# An antibody Fv against a bacterial MoaD family protein

The starting design was an antibody Fv, a pair of heavy and light variable domains, and its target was a MoaD family protein from bacteria. How it sat on that target was uncertain, since the modelling could not place it reliably.

Target sequence: MDMKVKFFAYIRDYTNSREIEFGYCKTVRELLQRLCKKYGQKFKDRVFKGEELSGEVLILVNGRDIVHLNHLNTTLNEDDEICIFPVIAGG

Starting design: VH: QVQLVQSGAEVKKPGSSVKVSCKASGYTSTVSQISWVRQAPGQGLEYLGYIVPETDIRNYNDKFKGRVTITADKSTSTAYMELSSLRSEDTAVYYCARTDLSYYYGGTVVWGQGTMVTVSS VL: DVVMTQSPLSLPVTLGQPASISCRSSQSLVGARGDTFLYWFQQRPGQSPRRLIYKASNRFSGVPDRFSGSGSGTDFTLKISRVEAEDVGVYYCMQDLHLPYTFGQGTKLEIK

Computed backbone of the complex, before any changes:
Amino acid sequence: MDMKVKFFAYIRDYTNSREIEFGYCKTVRELLQRLCKKYGQKFKDRVFKGEELSGEVLILVNGRDIVHLNHLNTTLNEDDEICIFPVIAGG
Amino acid sequence: QVQLVQSGAEVKKPGSSVKVSCKASGYTSTVSQISWVRQAPGQGLEYLGYIVPETDIRNYNDKFKGRVTITADKSTSTAYMELSSLRSEDTAVYYCARTDLSYYYGGTVVWGQGTMVTVSS
Amino acid sequence: DVVMTQSPLSLPVTLGQPASISCRSSQSLVGARGDTFLYWFQQRPGQSPRRLIYKASNRFSGVPDRFSGSGSGTDFTLKISRVEAEDVGVYYCMQDLHLPYTFGQGTKLEIK
């Protein structure tokens, strides 16, 4: 079973994809690290600052912001849908 | 500012369905969650489910699963909640509420004005 | 389901005096980064609910500073330092960490 990962807005510029099926990852951290390996440094620079999230992306697991879950340690299921958006500077 | 305007009051017979709309106006360029909550007369608040219109991801309270359908039309900034197989105990005011899912900012919960649904035979 | 228990359910208060409302959850509302996912809402008579407090202790924009929230884990308190006539209504705590989202029973604040 593969997880579904969707990319939005300028994130698509780094992935050249709106949506992919991706092999199971146990946590959000593992997923993001493997996506960084797949898509390279420009993608990594948007997602991470050091070992922590950069604050430049919003990550939803099944429609819920990981801030309301277990953040990077959020456990994932095989049929989960993950959505990655850029954070829009508020205003 | 974001405002939510809901459709008007409904009177329904048992066994029928009702569809309540919730139109967002104002600046709405952020990713949002639209939740539906009801309040029976003299009672507290009860969660029905939500939709994230940008992704079409939905969640339903298991109590209502099978009878509640939540949809959205992003082009009109309108969410809908349909409750089927109505019973007299479904008589309530139905509210939509919008939460901004930009994880940085917490000042973004807005409620609609409510829609009275009366189910009587 | 996470049970949210409020006390008291009815709270008569003299104008200008403080009020305190308790909310207890059957499960911890603390997320992975230490934030507490507890809201307070106010519902004035005949109106829809209005936002007051998010993350247990943070006032939403436009909420008077006489409202304050505190607590963590499973025990939470909403305080009004000096009750005004406009504060009449029902107050609900709500959690959105666990699905389904759940509300307390409500606390009806009345002026004596």

All structures here were predicted, and every effect on binding was a computational judgment of the modelled interface, with nothing measured. Each round made one mutation in the running best and was ranked against it. Residues are numbered sequentially along each chain shown.

## The antibody's binding loops

In round 1, heavy Tyr50Pro ranked worse than the starting design and was dropped. Neither version had a dependable placement, so contacts could not explain the result. Proline removes both an aromatic ring and a backbone NH, and either loss may have unsettled this part of CDR-H2.

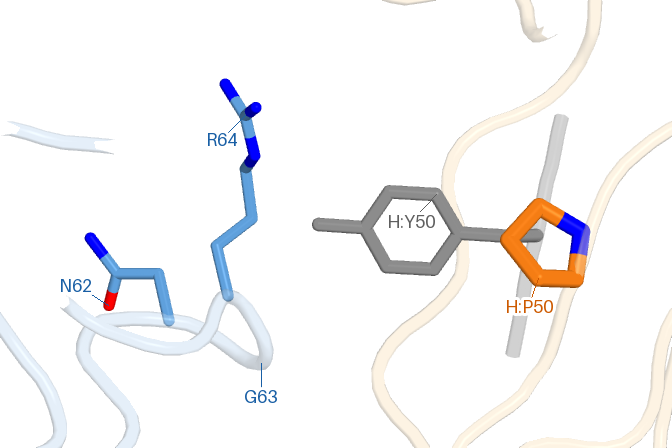
Heavy Tyr50Pro, with the old side chain in gray, the new one in orange, and target Asn62, Gly63 and Arg64 in blue. Here and below, any dashes link polar atoms that lie close in one sampled model; the description keeps to bonds found in a majority of the models.

Round 2 tried light Phe37Tyr, which also ranked worse, leaving the start as the running best. This CDR-L1 mutation added only a hydroxyl to the ring. Such a group is costly to bury without a partner, but with the complex still uncertain, that explanation remained a guess.

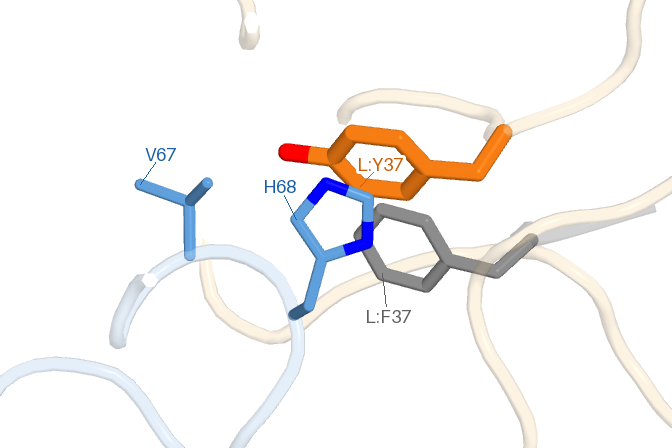
Light Phe37Tyr with target Val67 and His68.

Heavy Ser102Pro, in round 3, ranked better and became the running best. The Fv now took up a credible position, with the CDR-H3 proline resting against target Leu58 and Val87. Its nonpolar ring suited those aliphatic side chains, and its restricted backbone may have helped hold the loop in a shape that fitted them.

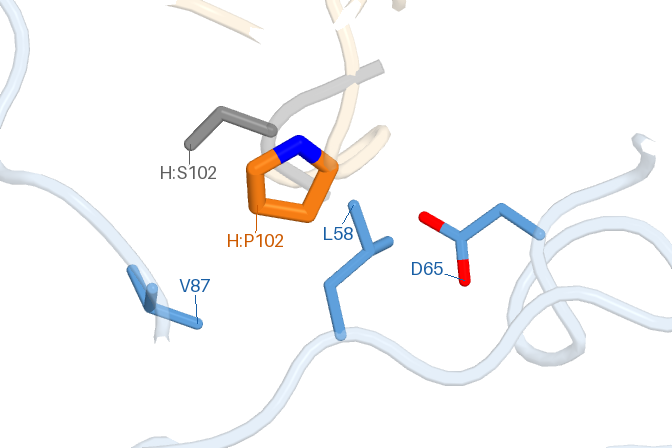
Heavy Ser102Pro with target Leu58, Asp65 and Val87.

## The target's short helix and neighbouring strands

Round 4 introduced light Tyr39Glu, and the design ranked worse, so tyrosine stayed. Neither residue at this CDR-L1 position touched the target consistently, but light Asp96 lost its hydrogen bond to His68 in the target's helix. The effect was probably indirect: replacing a ring with a negative charge may have displaced the similarly charged aspartate.

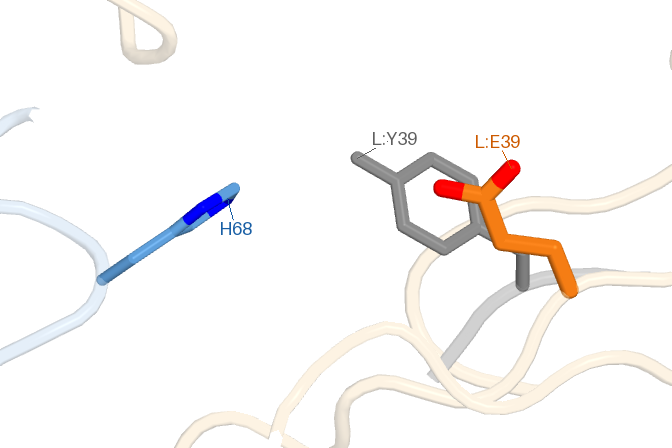
Light Tyr39Glu with target His68.

With light Leu97Pro in round 5, the ranking was essentially unchanged, and leucine was retained. Both residues hydrogen-bonded to target Arg64 through the CDR-L3 backbone. A main-chain contact can survive a change of side chain, which probably explained the tolerance.

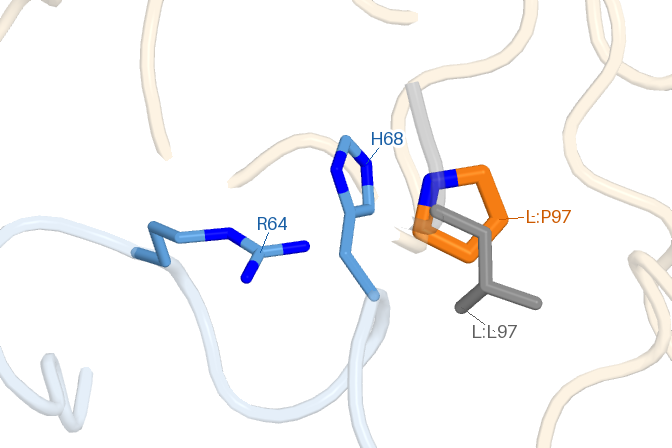
Light Leu97Pro with target Arg64 and His68.

In round 6, heavy Thr55Ala ranked better and was carried forward. The CDR-H2 threonine had lain against Phe8, Cys83 and Phe85 on the target's strands, whereas alanine reached only Phe85. Light Arg33 also lost a hydrogen bond to target His71, so the contacts alone did not explain the gain. Possibly a small methyl group sat more easily on this nonpolar patch than a branched side chain bearing a hydroxyl.

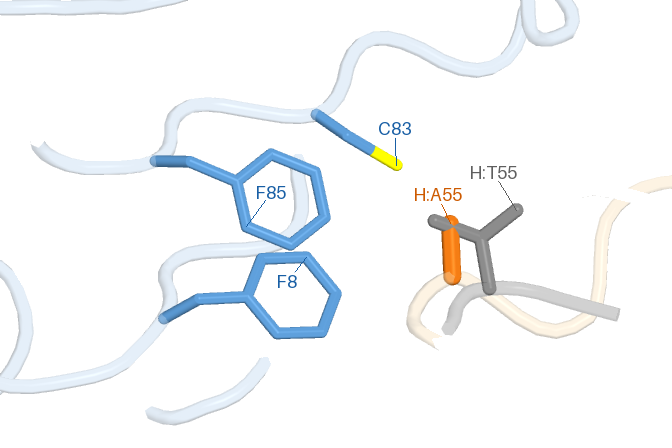
Heavy Thr55Ala with target Phe8, Cys83 and Phe85.

Light Asp96Asn ranked worse in round 7 and was set aside. The CDR-L3 aspartate had both touched target His68 and hydrogen-bonded to it. Asparagine lost those interactions and kept only the backbone bond to target Arg64. Because the two side chains are nearly the same size, the result suggested that the charged carboxylate was a better partner for the histidine than a neutral amide.

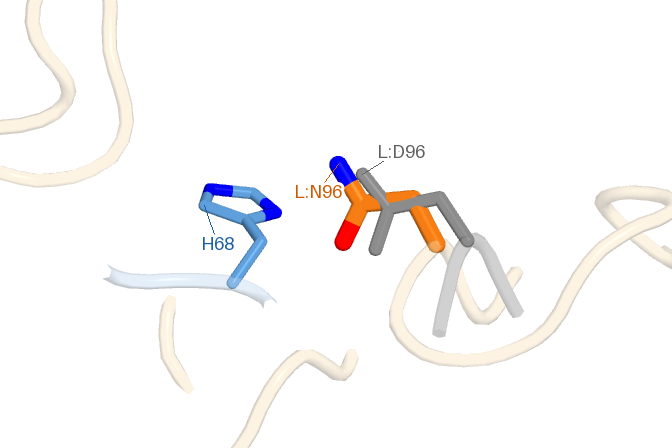
Light Asp96Asn with target His68.

Round 8 tested heavy Leu101Asn, which ranked far worse, and the running best kept its leucine. That CDR-H3 side chain had nestled against target Leu58 and Leu60. Asparagine still touched Leu58 and formed a hydrogen bond to target Asp65, but no longer reached Leu60.

The change spread along the loop. Heavy Pro102 lost target Val87, while heavy Tyr103 picked up that valine and gave up both its backbone bond to target Asp65 and its contact with target His68. The leucine therefore seemed to seat the loop on a hydrophobic patch, a role that a new hydrogen bond could not fill.

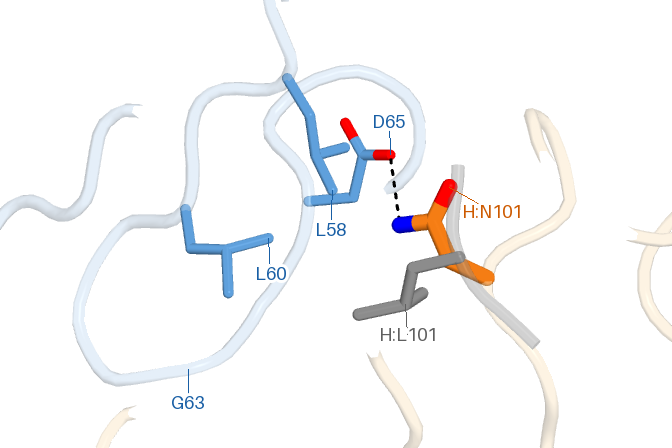
Heavy Leu101Asn with target Leu58, Leu60, Gly63 and Asp65.

## The light-chain side of the interface

In round 9, light Leu97Gln ranked better and took over as the running best. Glutamine preserved leucine's backbone bond to target Arg64. It also lay against target His68 and hydrogen-bonded to both that residue's backbone and its side chain. A long side chain ending in an amide, able to donate and accept hydrogen bonds, apparently used polar partners that neither leucine nor proline could.

The heavy chain adjusted too. Its Tyr50 switched a hydrogen bond from the backbone of target Asn62 to that of Gly63, and heavy Tyr104 and Tyr105 met target Val67 and Val87, respectively. Heavy Val52 drew away from target Gly63, as did heavy Leu101 from target Leu58.

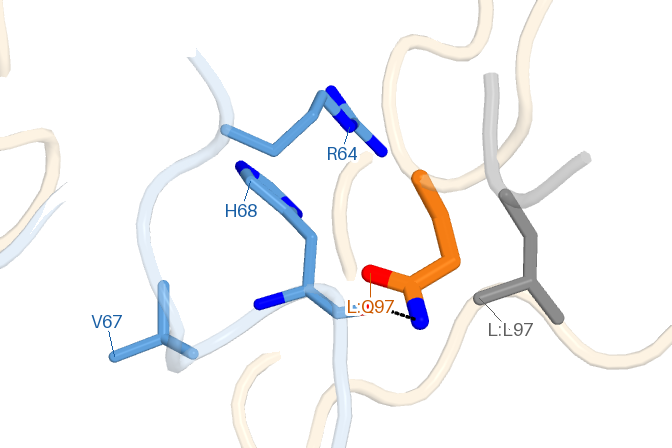
Light Leu97Gln with target Arg64, Val67 and His68.

Light Tyr101Gln, in round 10, ranked level with the running best and was not adopted. The CDR-L3 tyrosine had only grazed target Arg64, and glutamine made no lasting contact, so there was probably little to lose. Light Asp96 gained a salt bridge to target Arg64 and a backbone hydrogen bond to target His68, yet these additions did not lift the ranking.

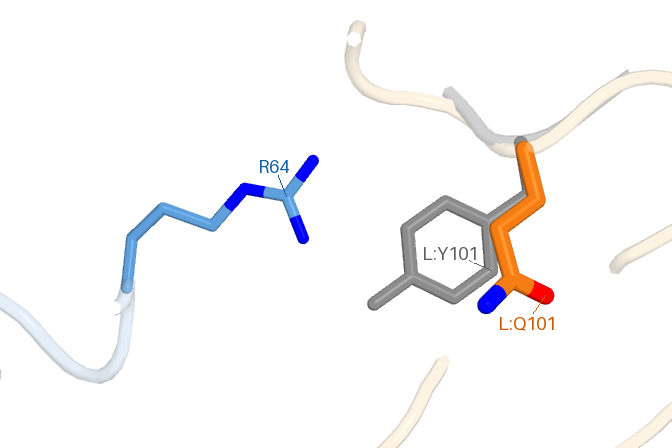
Light Tyr101Gln with target Arg64.

Round 11 brought light Arg33Lys, which ranked about the same, so arginine remained in CDR-L1. Each residue leaned against target His71, just beyond the helix. Both have a long, flexible stem and a positive tip, and the contact did not appear to depend on which tip was present.

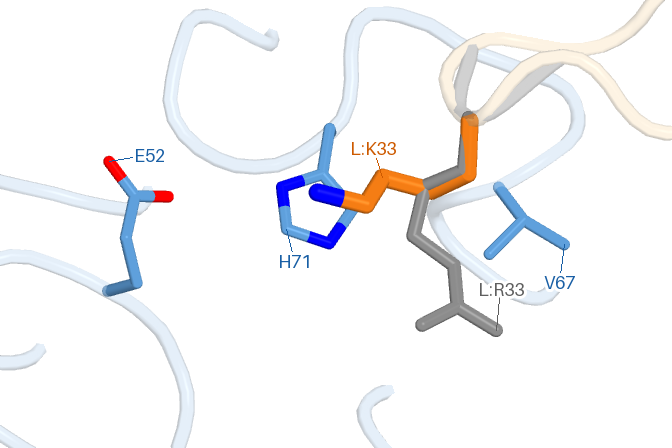
Light Arg33Lys with target Glu52, Val67 and His71.

## The heavy-chain side of the interface

Heavy Arg58Ala ranked better in round 12 and joined the running best. Neither arginine nor alanine at this CDR-H2 position held a persistent contact with the target. Next door, however, heavy Asn59 gained a hydrogen bond to the backbone of target Asn62. Removing a bulky, charged side chain may have let the segment settle where its neighbour could make that bond.

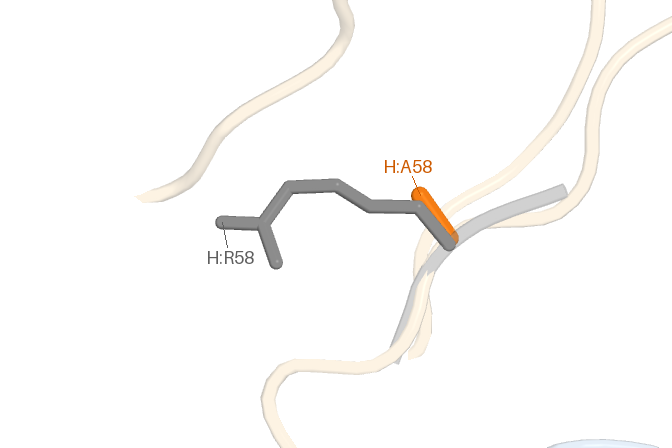
Heavy Arg58Ala, with no target residue near enough to be drawn.

In round 13, heavy Glu54Leu made no real difference to the ranking and was left out. Glutamate and leucine both rested on target Phe85 from CDR-H2. The methylene groups of glutamate may already have supplied what the ring needed, leaving little for a fully nonpolar side chain to add.

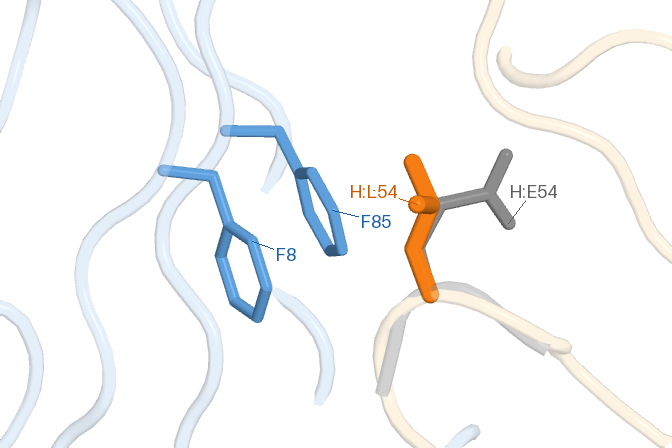
Heavy Glu54Leu with target Phe8 and Phe85.

Heavy Ser29Leu, the mutation of round 14, ranked on a par with the running best, which kept serine. In CDR-H1, serine had just brushed target Ile88, and leucine made fuller contact with it. The pairing was chemically reasonable, but this isoleucine lay in the target's C-terminal tail, where extra packing may have counted for little.

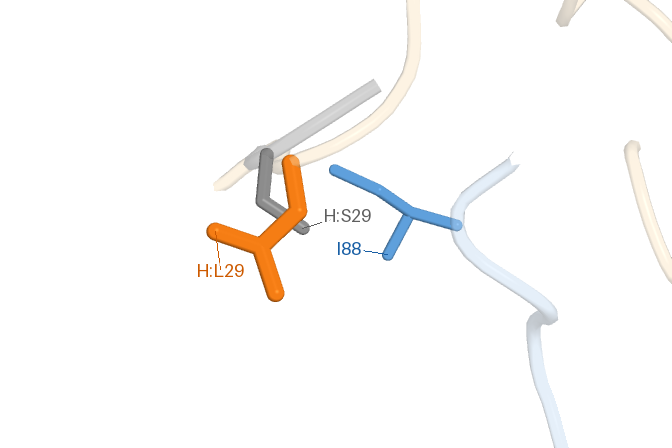
Heavy Ser29Leu with target Ile88.

Round 15 tried heavy Tyr105Val, which ranked much the same and was not carried forward. By this stage the CDR-H3 tyrosine had no stable contact with the target, whereas valine sat against target Val87. The contacts did not show why this added nonpolar pairing brought no gain.

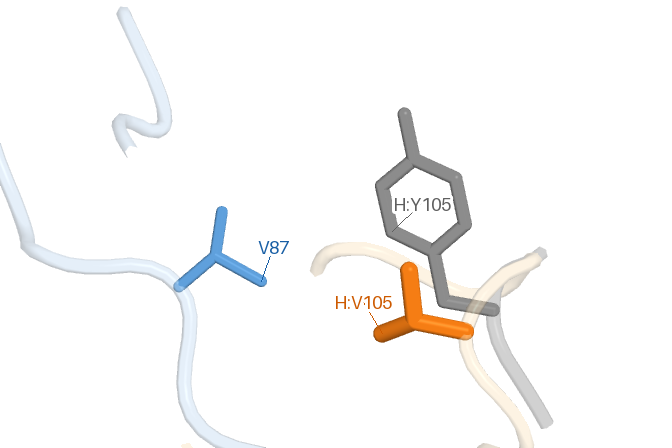
Heavy Tyr105Val with target Val87.

## The assembled interface

The best design overall was the one from round 12, carrying heavy Thr55Ala/Arg58Ala/Ser102Pro and light Leu97Gln. It ranked far better than the start, and its interface was predicted with confidence.

Final design: VH: QVQLVQSGAEVKKPGSSVKVSCKASGYTSTVSQISWVRQAPGQGLEYLGYIVPEADIANYNDKFKGRVTITADKSTSTAYMELSSLRSEDTAVYYCARTDLPYYYGGTVVWGQGTMVTVSS VL: DVVMTQSPLSLPVTLGQPASISCRSSQSLVGARGDTFLYWFQQRPGQSPRRLIYKASNRFSGVPDRFSGSGSGTDFTLKISRVEAEDVGVYYCMQDQHLPYTFGQGTKLEIK

In this model the heavy chain covered the target's strands and adjoining loops. Heavy Val31 met target Leu58 and Phe85, heavy Val52 met target Leu60, heavy Glu54 met target Phe85, and heavy Pro102 lay on target Leu58 and Val87. Heavy Ile57 rested against target Asn62, Gly63 and Glu81. Heavy Tyr50 and Asn59 hydrogen-bonded to the target backbone at Gly63 and Asn62, respectively, and the backbone of heavy Ala55 now bonded to target Lys6.

The light chain held the helix and its flanks. Light Ala32 made a main-chain hydrogen bond with target Val67 and also touched Asn70 and His71, while light Arg33 again bonded to target His71. Light Phe37 and Gln97 met target His68. Target Arg64 lay against light Leu99 and bonded to the backbones of light Asp96 and Gln97.

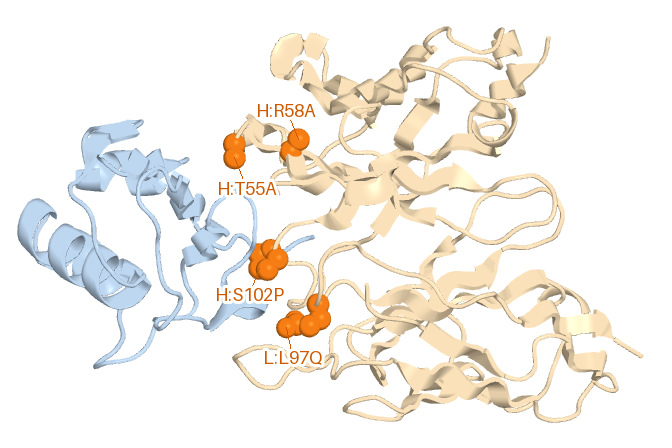
The whole final complex, with the target in pale blue, the binder in pale orange, and side chains that differ from the start as orange spheres.

## What this target wants from a binder

Over target Leu58, Leu60 and Val87, the predictions favored nonpolar CDR-H3 residues: proline at heavy 102 and leucine at heavy 101, although that leucine was not among the final model's direct contacts. In CDR-H2 they favored small side chains, with alanine at heavy 55 beside the target's strands and at heavy 58, where the benefit seemed indirect.

Around target Arg64 and His68, they favored hydrogen bonding, with glutamine at light 97 to engage the histidine. Aspartate was preferred to asparagine at light 96, though only its backbone bond appeared in the final model.

Above all, the predictions argued against polar asparagine at heavy 101. They also disfavored glutamate at light 39 and, on the less certain starting complex, proline at heavy 50 and tyrosine at light 37. Leucine at heavy 29 or 54 and valine at heavy 105 were tolerated without improving predicted binding. The favored binder thus combined nonpolar packing on the target's leucine patch, a compact CDR-H2, and polar partners for the histidine in the target's helix.